The target is a YopX domain-containing protein from Clostridium, possibly just one domain of it. Its binding site is mostly helical, with a few loop residues, and a 94-residue minibinder meets it mainly through the binder's helices 2 and 3.

Target sequence: MISFKTMWEDVSGLITREEIDDIEIIEKYKDGFVVRHSEGNCFVNKNDFIDVWCNILYFKEMPKNQIFNGPRESFKYVYAVMKNLPYIKDNAEVIRLVE

Starting binder: LRPLMNEFKRLVKKLEKVLTKARPGKADQFEALLAVMLEVAENQSPGSANQVSKIGNFLRMVIPKDGSKAQKEAFKLIDQLEKQMEKVVAAINQ

Backbone model:
Amino acid sequence: MISFKTMWEDVSGLITREEIDDIEIIEKYKDGFVVRHSEGNCFVNKNDFIDVWCNILYFKEMPKNQIFNGPRESFKYVYAVMKNLPYIKDNAEVIRLVE
Amino acid sequence: LRPLMNEFKRLVKKLEKVLTKARPGKADQFEALLAVMLEVAENQSPGSANQVSKIGNFLRMVIPKDGSKAQKEAFKLIDQLEKQMEKVVAAINQ
């Protein structure tokens, strides 16, 4: 089982290697990163990943409509990052954990 | 601080037993979620209480609300875990 710490370390690696194309990350910190946004920059916290990670661990997948129609703007940025992880599969309808 | 975390771990193991007995087909998933909860609690940082609460809220969402003994006990244990984590965080700040 992939730990949350390992997942967060992998996220940090993706950001450092600039392997995230869909969003512009302008600054990174130990516990988050800043995304450029036309109406003001958005801080994405490690905590925002917990909600999405729990969905993936429990349901094995998370529907994209819950990401984009959810109550938190940050979920879109979490998705943009997580879809690049080697154990995450991204298709038209869901993101899911590859066993 | 160690006794407070030991009590937190005891409550996690108790919740795991309740959930896996009530829903054996979801045992691996509950174990995975509770492993994340324990991991964020063991960071013992100012943010750990919020992180525990986020996982607690997810558990409340996915536990069937059937009025069963298992549901009532699970919700009680989640409340206790959140309160116990607040004690841990408070002790760090002292």
């Amino acid at each position: 089982m992939i730990s949350f710490k390992t997942m967060w370390e992998d996220v940090s690696g993706l950001i450092t290697r600039e392997e995230i194309d869909d969003i512009e990350i302008i600054e990174k910190y130990k516990d988050g990163f800043v995304v450029r946004h036309s109406e003001g920059n958005c801080f994405v916290n490690k905590n925002d990943f917990i909600d999405v990670w729990c969905n993936i661990l429990y349901f094995k997948e998370m529907p994209k409509n819950q990401i984009f129609n959810g109550p938190r703007e940050s979920f879109k940025y979490v998705y943009a990052v997580m879809k690049n992880l080697p154990y995450i599969k991204d298709n038209a309808e869901v993101i899911r954990l590859v066993e | 601080l160690r006794p407070l975390m030991n009590e937190f771990k005891r409550l996690v193991k108790k919740l795991e037993k309740v959930l896996t007995k009530a829903r054996p087909g979801k045992a691996d998933q509950f174990e995975a979620l509770l492993a994340v909860m324990l991991e964020v609690a063991e960071n013992q940082s100012p943010g750990s209480a919020n992180q525990v609460s986020k996982i607690g809220n997810f558990l409340r969402m996915v536990i069937p609300k059937d009025g069963s003994k298992a549901q009532k006990e699970a919700f009680k244990l989640i409340d206790q875990l959140e309160k116990q984590m607040e004690k841990v965080v408070a002790a760090i700040n002292q």

The site mixes the target's nonpolar and aromatic F4, I50, C54, L57, Y58 and F59 with its polar and charged D31, K46, N47, D51 and N55. All structures and outcomes here are computed, so experiments might show different effects on binding. Each variant is compared with the reference, meaning the best design so far.

Q: What does L33M do in the binder's helix 2?

A: The variant is inferior by the score. Leucine and methionine both rest against target C54 and Y58, so the contacts don't explain the drop. Methionine's greater flexibility may make it costlier to hold in place.

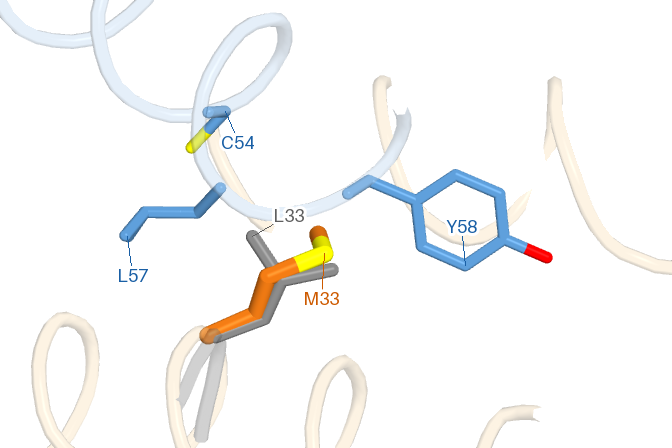
L33M beside target C54, L57 and Y58, with the old side chain gray, the new one orange and target residues blue. Only one of the repeated predictions is pictured each time, with dashes for its possible hydrogen bonds; the text follows the consensus of the predictions, so the two can differ.

Q: How does E39H, further along helix 2, fare?

A: By the score, it is inferior. The glutamate hydrogen bonds to the backbone of target F4 and K5, whereas histidine only leans on K5. Binder Q51 also loses its hydrogen bond to target N47, but the missing backbone bonds seem the likelier cause.

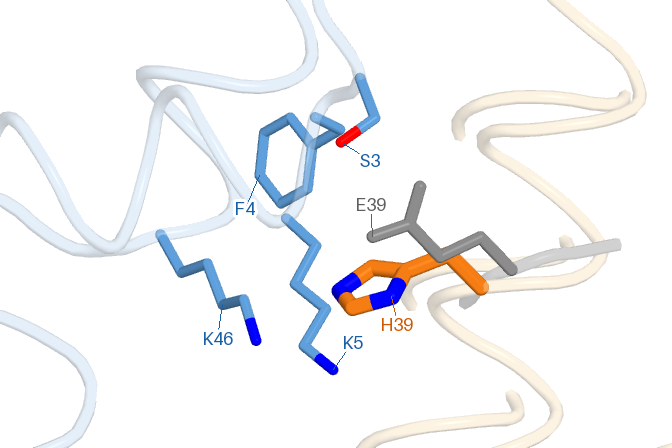
E39H with target S3, F4, K5 and K46.

Q: What about F30Y, which adds a hydroxyl in helix 2?

A: The score is about unchanged, so F30 stays. Either ring lies against target Y58, and the hydroxyl finds no new partner.

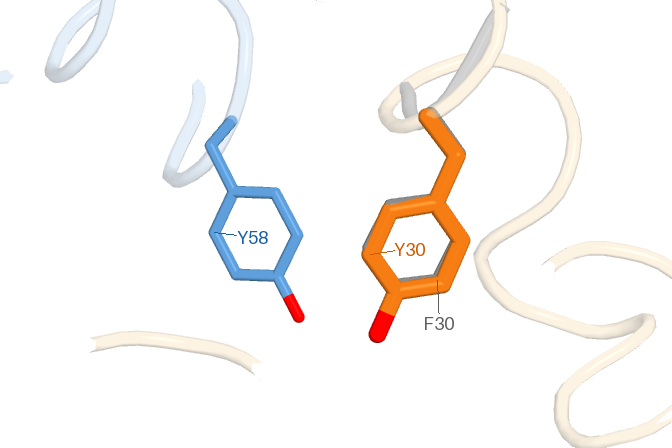
F30Y next to target Y58.

Q: What happens when L33V shortens the leucine?

A: This variant is level with the reference and is not kept. Valine still meets target Y58 but no longer reaches C54. Elsewhere, binder K26 leaves target Y58 and binder A32 gains target L57. The contact from position 33 to C54 appears dispensable.

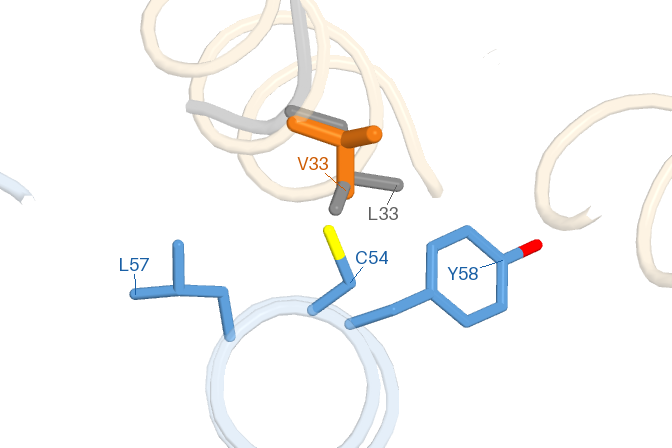
L33V with target C54, L57 and Y58.

Q: How does V62Y, in helix 3, compare?

A: It is far inferior by the score. Tyrosine touches the same target residues as valine, Y58 and F59, so no lost partner accounts for this. A larger side chain may be hard to fit against those two aromatics.

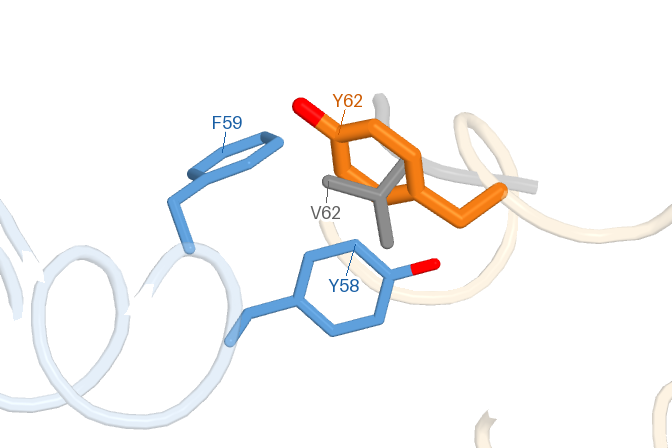
V62Y beside target Y58 and F59.

Q: What comes of F58Y in the binder's helix 3?

A: The result is inferior by the score. The phenylalanine sits among target C54, N55, Y58 and F59. Tyrosine adds a hydrogen bond to N55 but gives up F59, suggesting that the polar bond does not repay the disturbed packing.

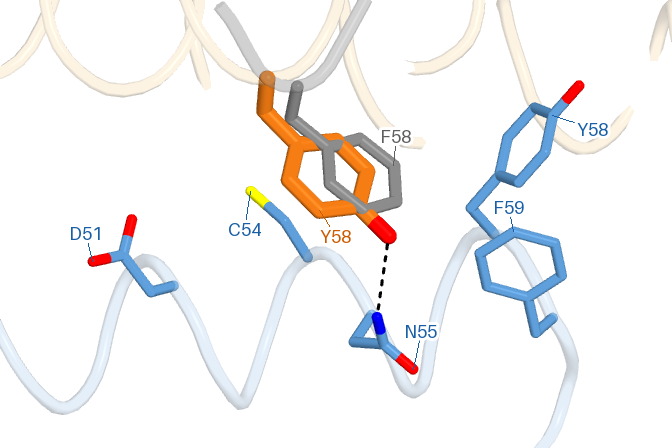
Binder F58Y among target D51, C54, N55, Y58 and F59.

Q: And A32Y, which puts a ring on helix 2?

A: It scores about the same, and alanine stays. Tyrosine keeps alanine's contact with target M1 and also reaches L57, but covering more surface here brings no predicted benefit.

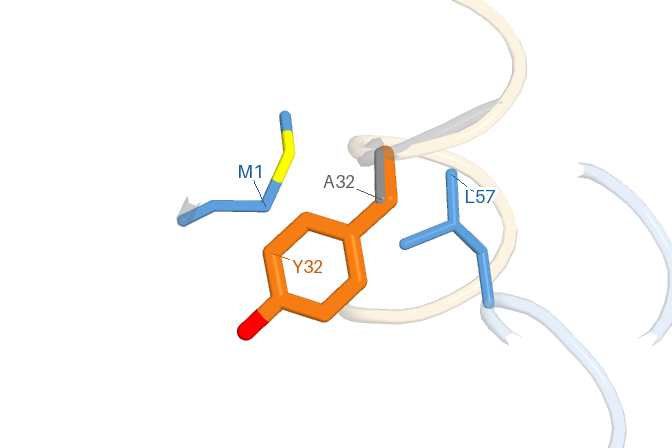
A32Y with target M1 and L57.

Q: What is the effect of I55W in helix 3?

A: By the score, this variant is far inferior. Isoleucine nestles against target I50. With tryptophan the binder cannot be placed reliably, so its contacts are unknown, though the bulky indole plausibly needs more room than there is.

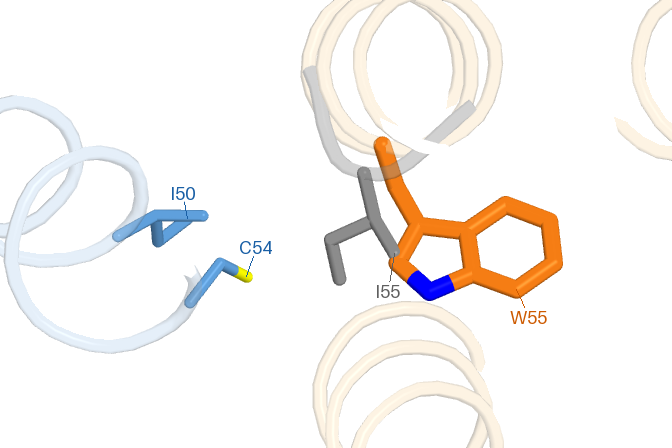
I55W near target I50 and C54.

Q: Where does N43E, in helix 2, land?

A: It is superior by the score and becomes the reference. Asparagine has no consistent partner, while glutamate forms a salt bridge with target K46. Binder E39 meanwhile stops packing against target K5. The gain could come from the charge pair, or from replacing asparagine, which is poorly suited to helices.

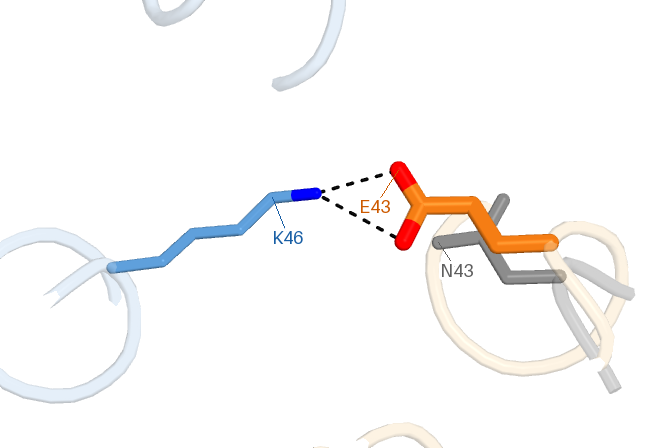
N43E beside target K46.

Q: With E43 in place, what does E39D do?

A: The variant is superior by the score, and D39 is carried forward. Glutamate touches target S3 and F4 and hydrogen bonds to the backbone of F4 and K5, while aspartate keeps just the F4 bond. Binder Q51 loses its hydrogen bond to target N47, and binder E43 now lies near the like-charged target D31. These changes don't explain the gain, though a shorter acid may reach the backbone with less strain.

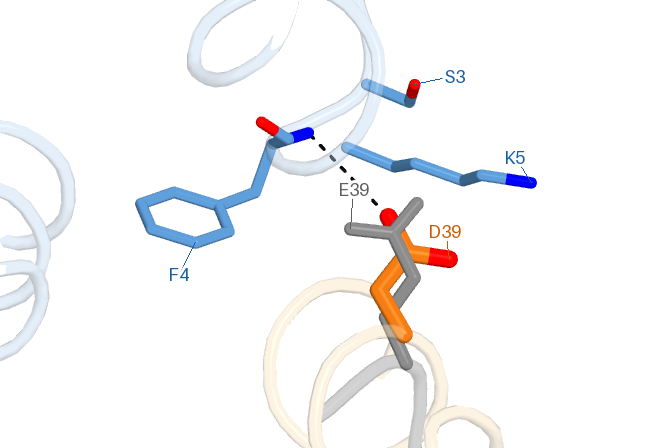
E39D with target S3, F4 and K5.

Q: How does the larger ring of F30W fare?

A: It roughly ties with the reference and is left behind. Tryptophan meets target Y58 just as phenylalanine and tyrosine do, so this position seems indifferent to which of these rings it carries.

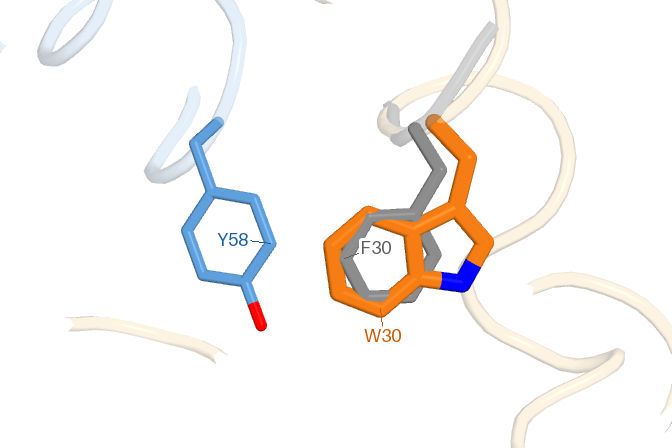
F30W next to target Y58.

Q: What if A32K adds a positive charge?

A: The score hardly moves, so alanine remains. In this reference it touches target L57. Lysine reaches both M1 and L57, and binder Q51 picks up target K46, but the new charge forms no salt bridge.

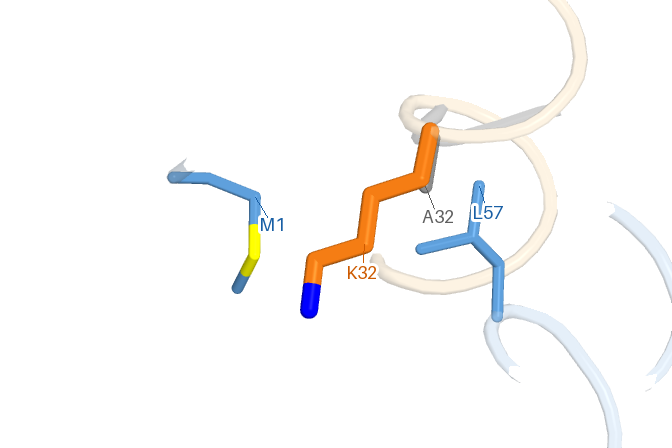
A32K with target M1 and L57.

Q: What happens when E43V removes a charge?

A: The two designs are comparable by the score, and E43 stays. Valine only grazes target K46, losing the salt bridge but also the unfavorable closeness to target D31. Those effects may cancel, and the bridge is evidently not essential in the predictions.

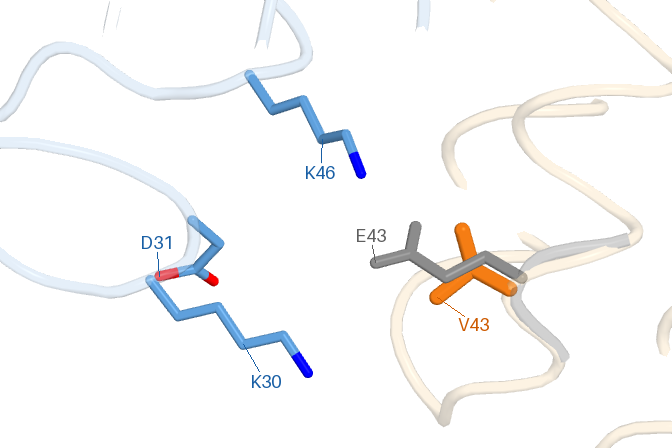
E43V among target K30, D31 and K46.

Q: How does F58L, in the binder's helix 3, compare?

A: It is far inferior by the score. In the reference, the phenylalanine lies against target C54, N55 and Y58. With leucine, the prediction settles on no dependable arrangement of the complex, so there are no new contacts to compare. Since tyrosine costs less at this position, the broad, flat ring probably supplies a fit that a smaller aliphatic side chain cannot.

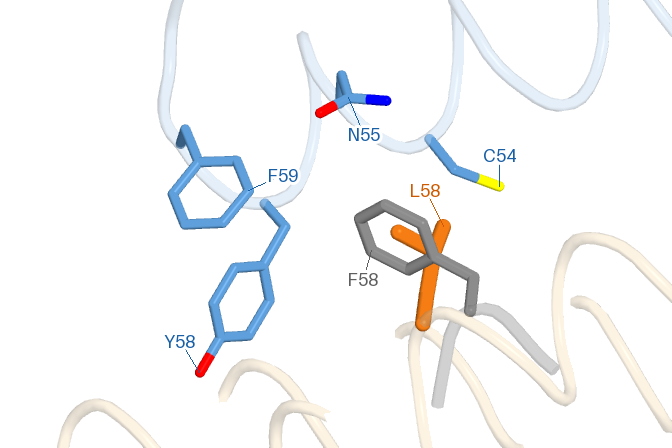
Binder F58L, with the variant laid onto the reference's pose, among target C54, N55, Y58 and F59.

Q: What happens when E43R reverses the charge on helix 2?

A: That variant is inferior by the score. Arginine swaps glutamate's relationships, pairing with target D31 while sitting near the positive K46. With attraction and repulsion present in each case, K46 may be the more influential neighbor, tolerating an acid or a neutral valine more readily than another positive charge.

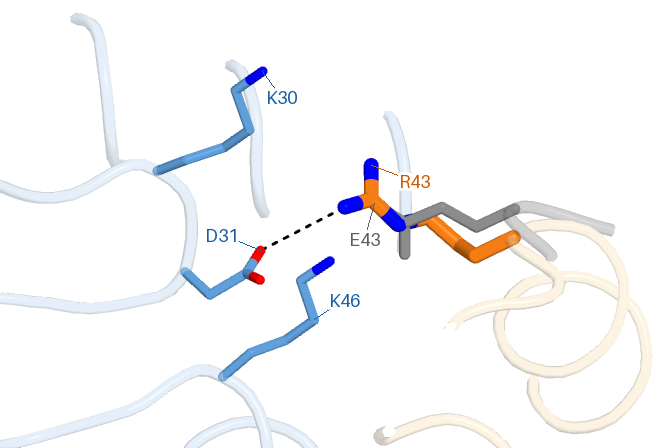
E43R among target K30, D31 and K46.

Q: What does K26V do in the binder's loop before helix 2?

A: The score is about the same, and lysine stays. The lysine rests against target Y58, which the shorter valine hardly reaches. This loop contact seems to contribute little, in keeping with L33V, where it also disappears without an evident cost.

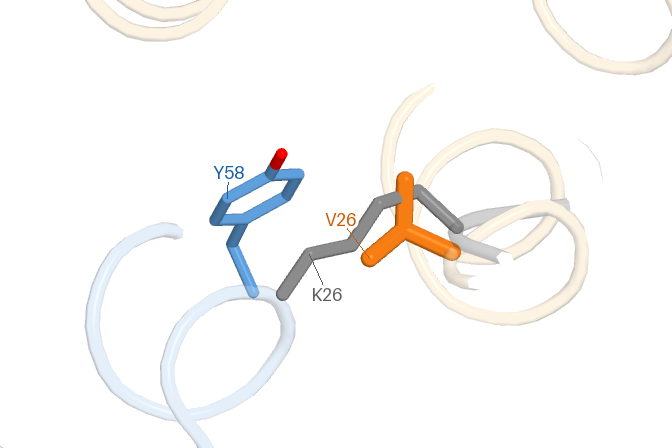
K26V next to target Y58.

Q: Where does V62L, in helix 3, land?

A: By the score, it is far inferior. Valine and leucine both touch target Y58 here, so the contacts leave the drop unexplained. Leucine is only one carbon larger, yet like tyrosine it carries a heavy penalty, which suggests that the position depends on valine's compact shape.

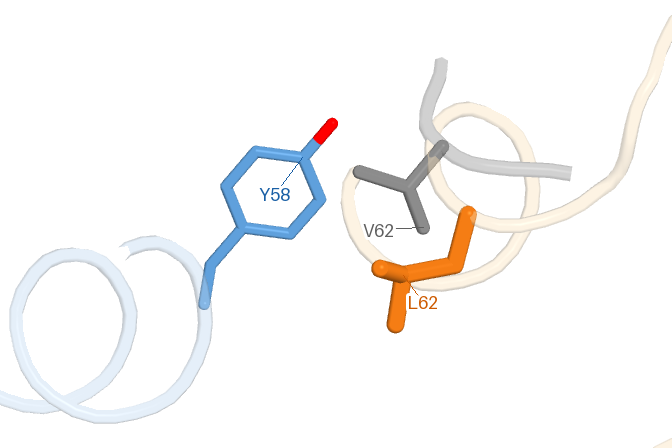
V62L beside target Y58, with the reference binder laid onto the variant's pose.

Q: What is the effect of K54H in helix 3?

A: The variant is superior by the score and becomes the reference. Lysine touches target N47 and forms a salt bridge with D51, but it also sits near the positive target R72. Histidine keeps N47, lies against D51 and hydrogen bonds to it, while binder Q51 gains a contact with target K46. Being mostly uncharged, histidine may benefit from holding on to D51 without being repelled by R72.

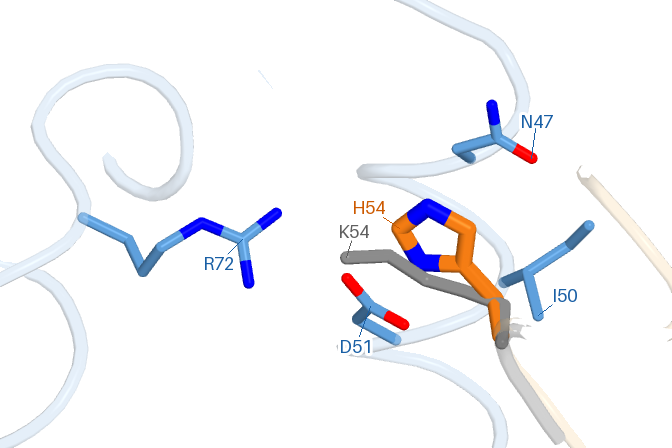
K54H with target N47, I50, D51 and R72.

The best design overall carries N43E, E39D and K54H. It is far superior to the start by the score, and its interface is predicted with confidence.

Final binder: LRPLMNEFKRLVKKLEKVLTKARPGKADQFEALLAVMLDVAEEQSPGSANQVSHIGNFLRMVIPKDGSKAQKEAFKLIDQLEKQMEKVVAAINQ

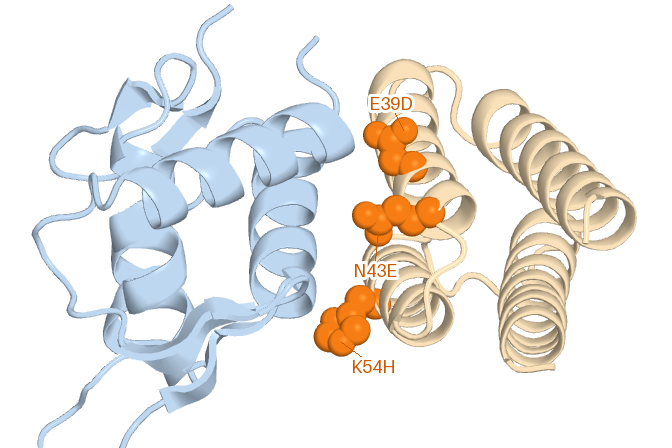
The whole final complex, with the target pale blue, the binder pale orange and the side chains changed by E39D, N43E and K54H as orange spheres.

What the predictions favor for this target is a closely fitted nonpolar face on the binder's helix 3. It has isoleucine at position 55 against target I50, phenylalanine at 58 among target C54, N55, Y58 and F59, and a compact valine at 62 against target Y58 and F59. Every edit tried at these three positions lowers the score, so the things to avoid are extra bulk at 55 or 62 and losing or hydroxylating the ring at 58.

Around that face, the predictions favor polar side chains matched to their neighbors. Binder position 39 does best with a short acid, which in the final complex hydrogen bonds to the backbone of both target F4 and K5, and does poorly with histidine. At binder position 54, histidine is preferred to lysine beside target D51 and R72. Position 43 accepts glutamate or valine near target K46, while arginine is disfavored.

The binder's positions 26, 30 and 32 are more forgiving, with none of the tested edits moving the score appreciably. Against target Y58, the predictions accept phenylalanine, tyrosine or tryptophan at binder position 30, and favor a branched leucine or valine over methionine at 33.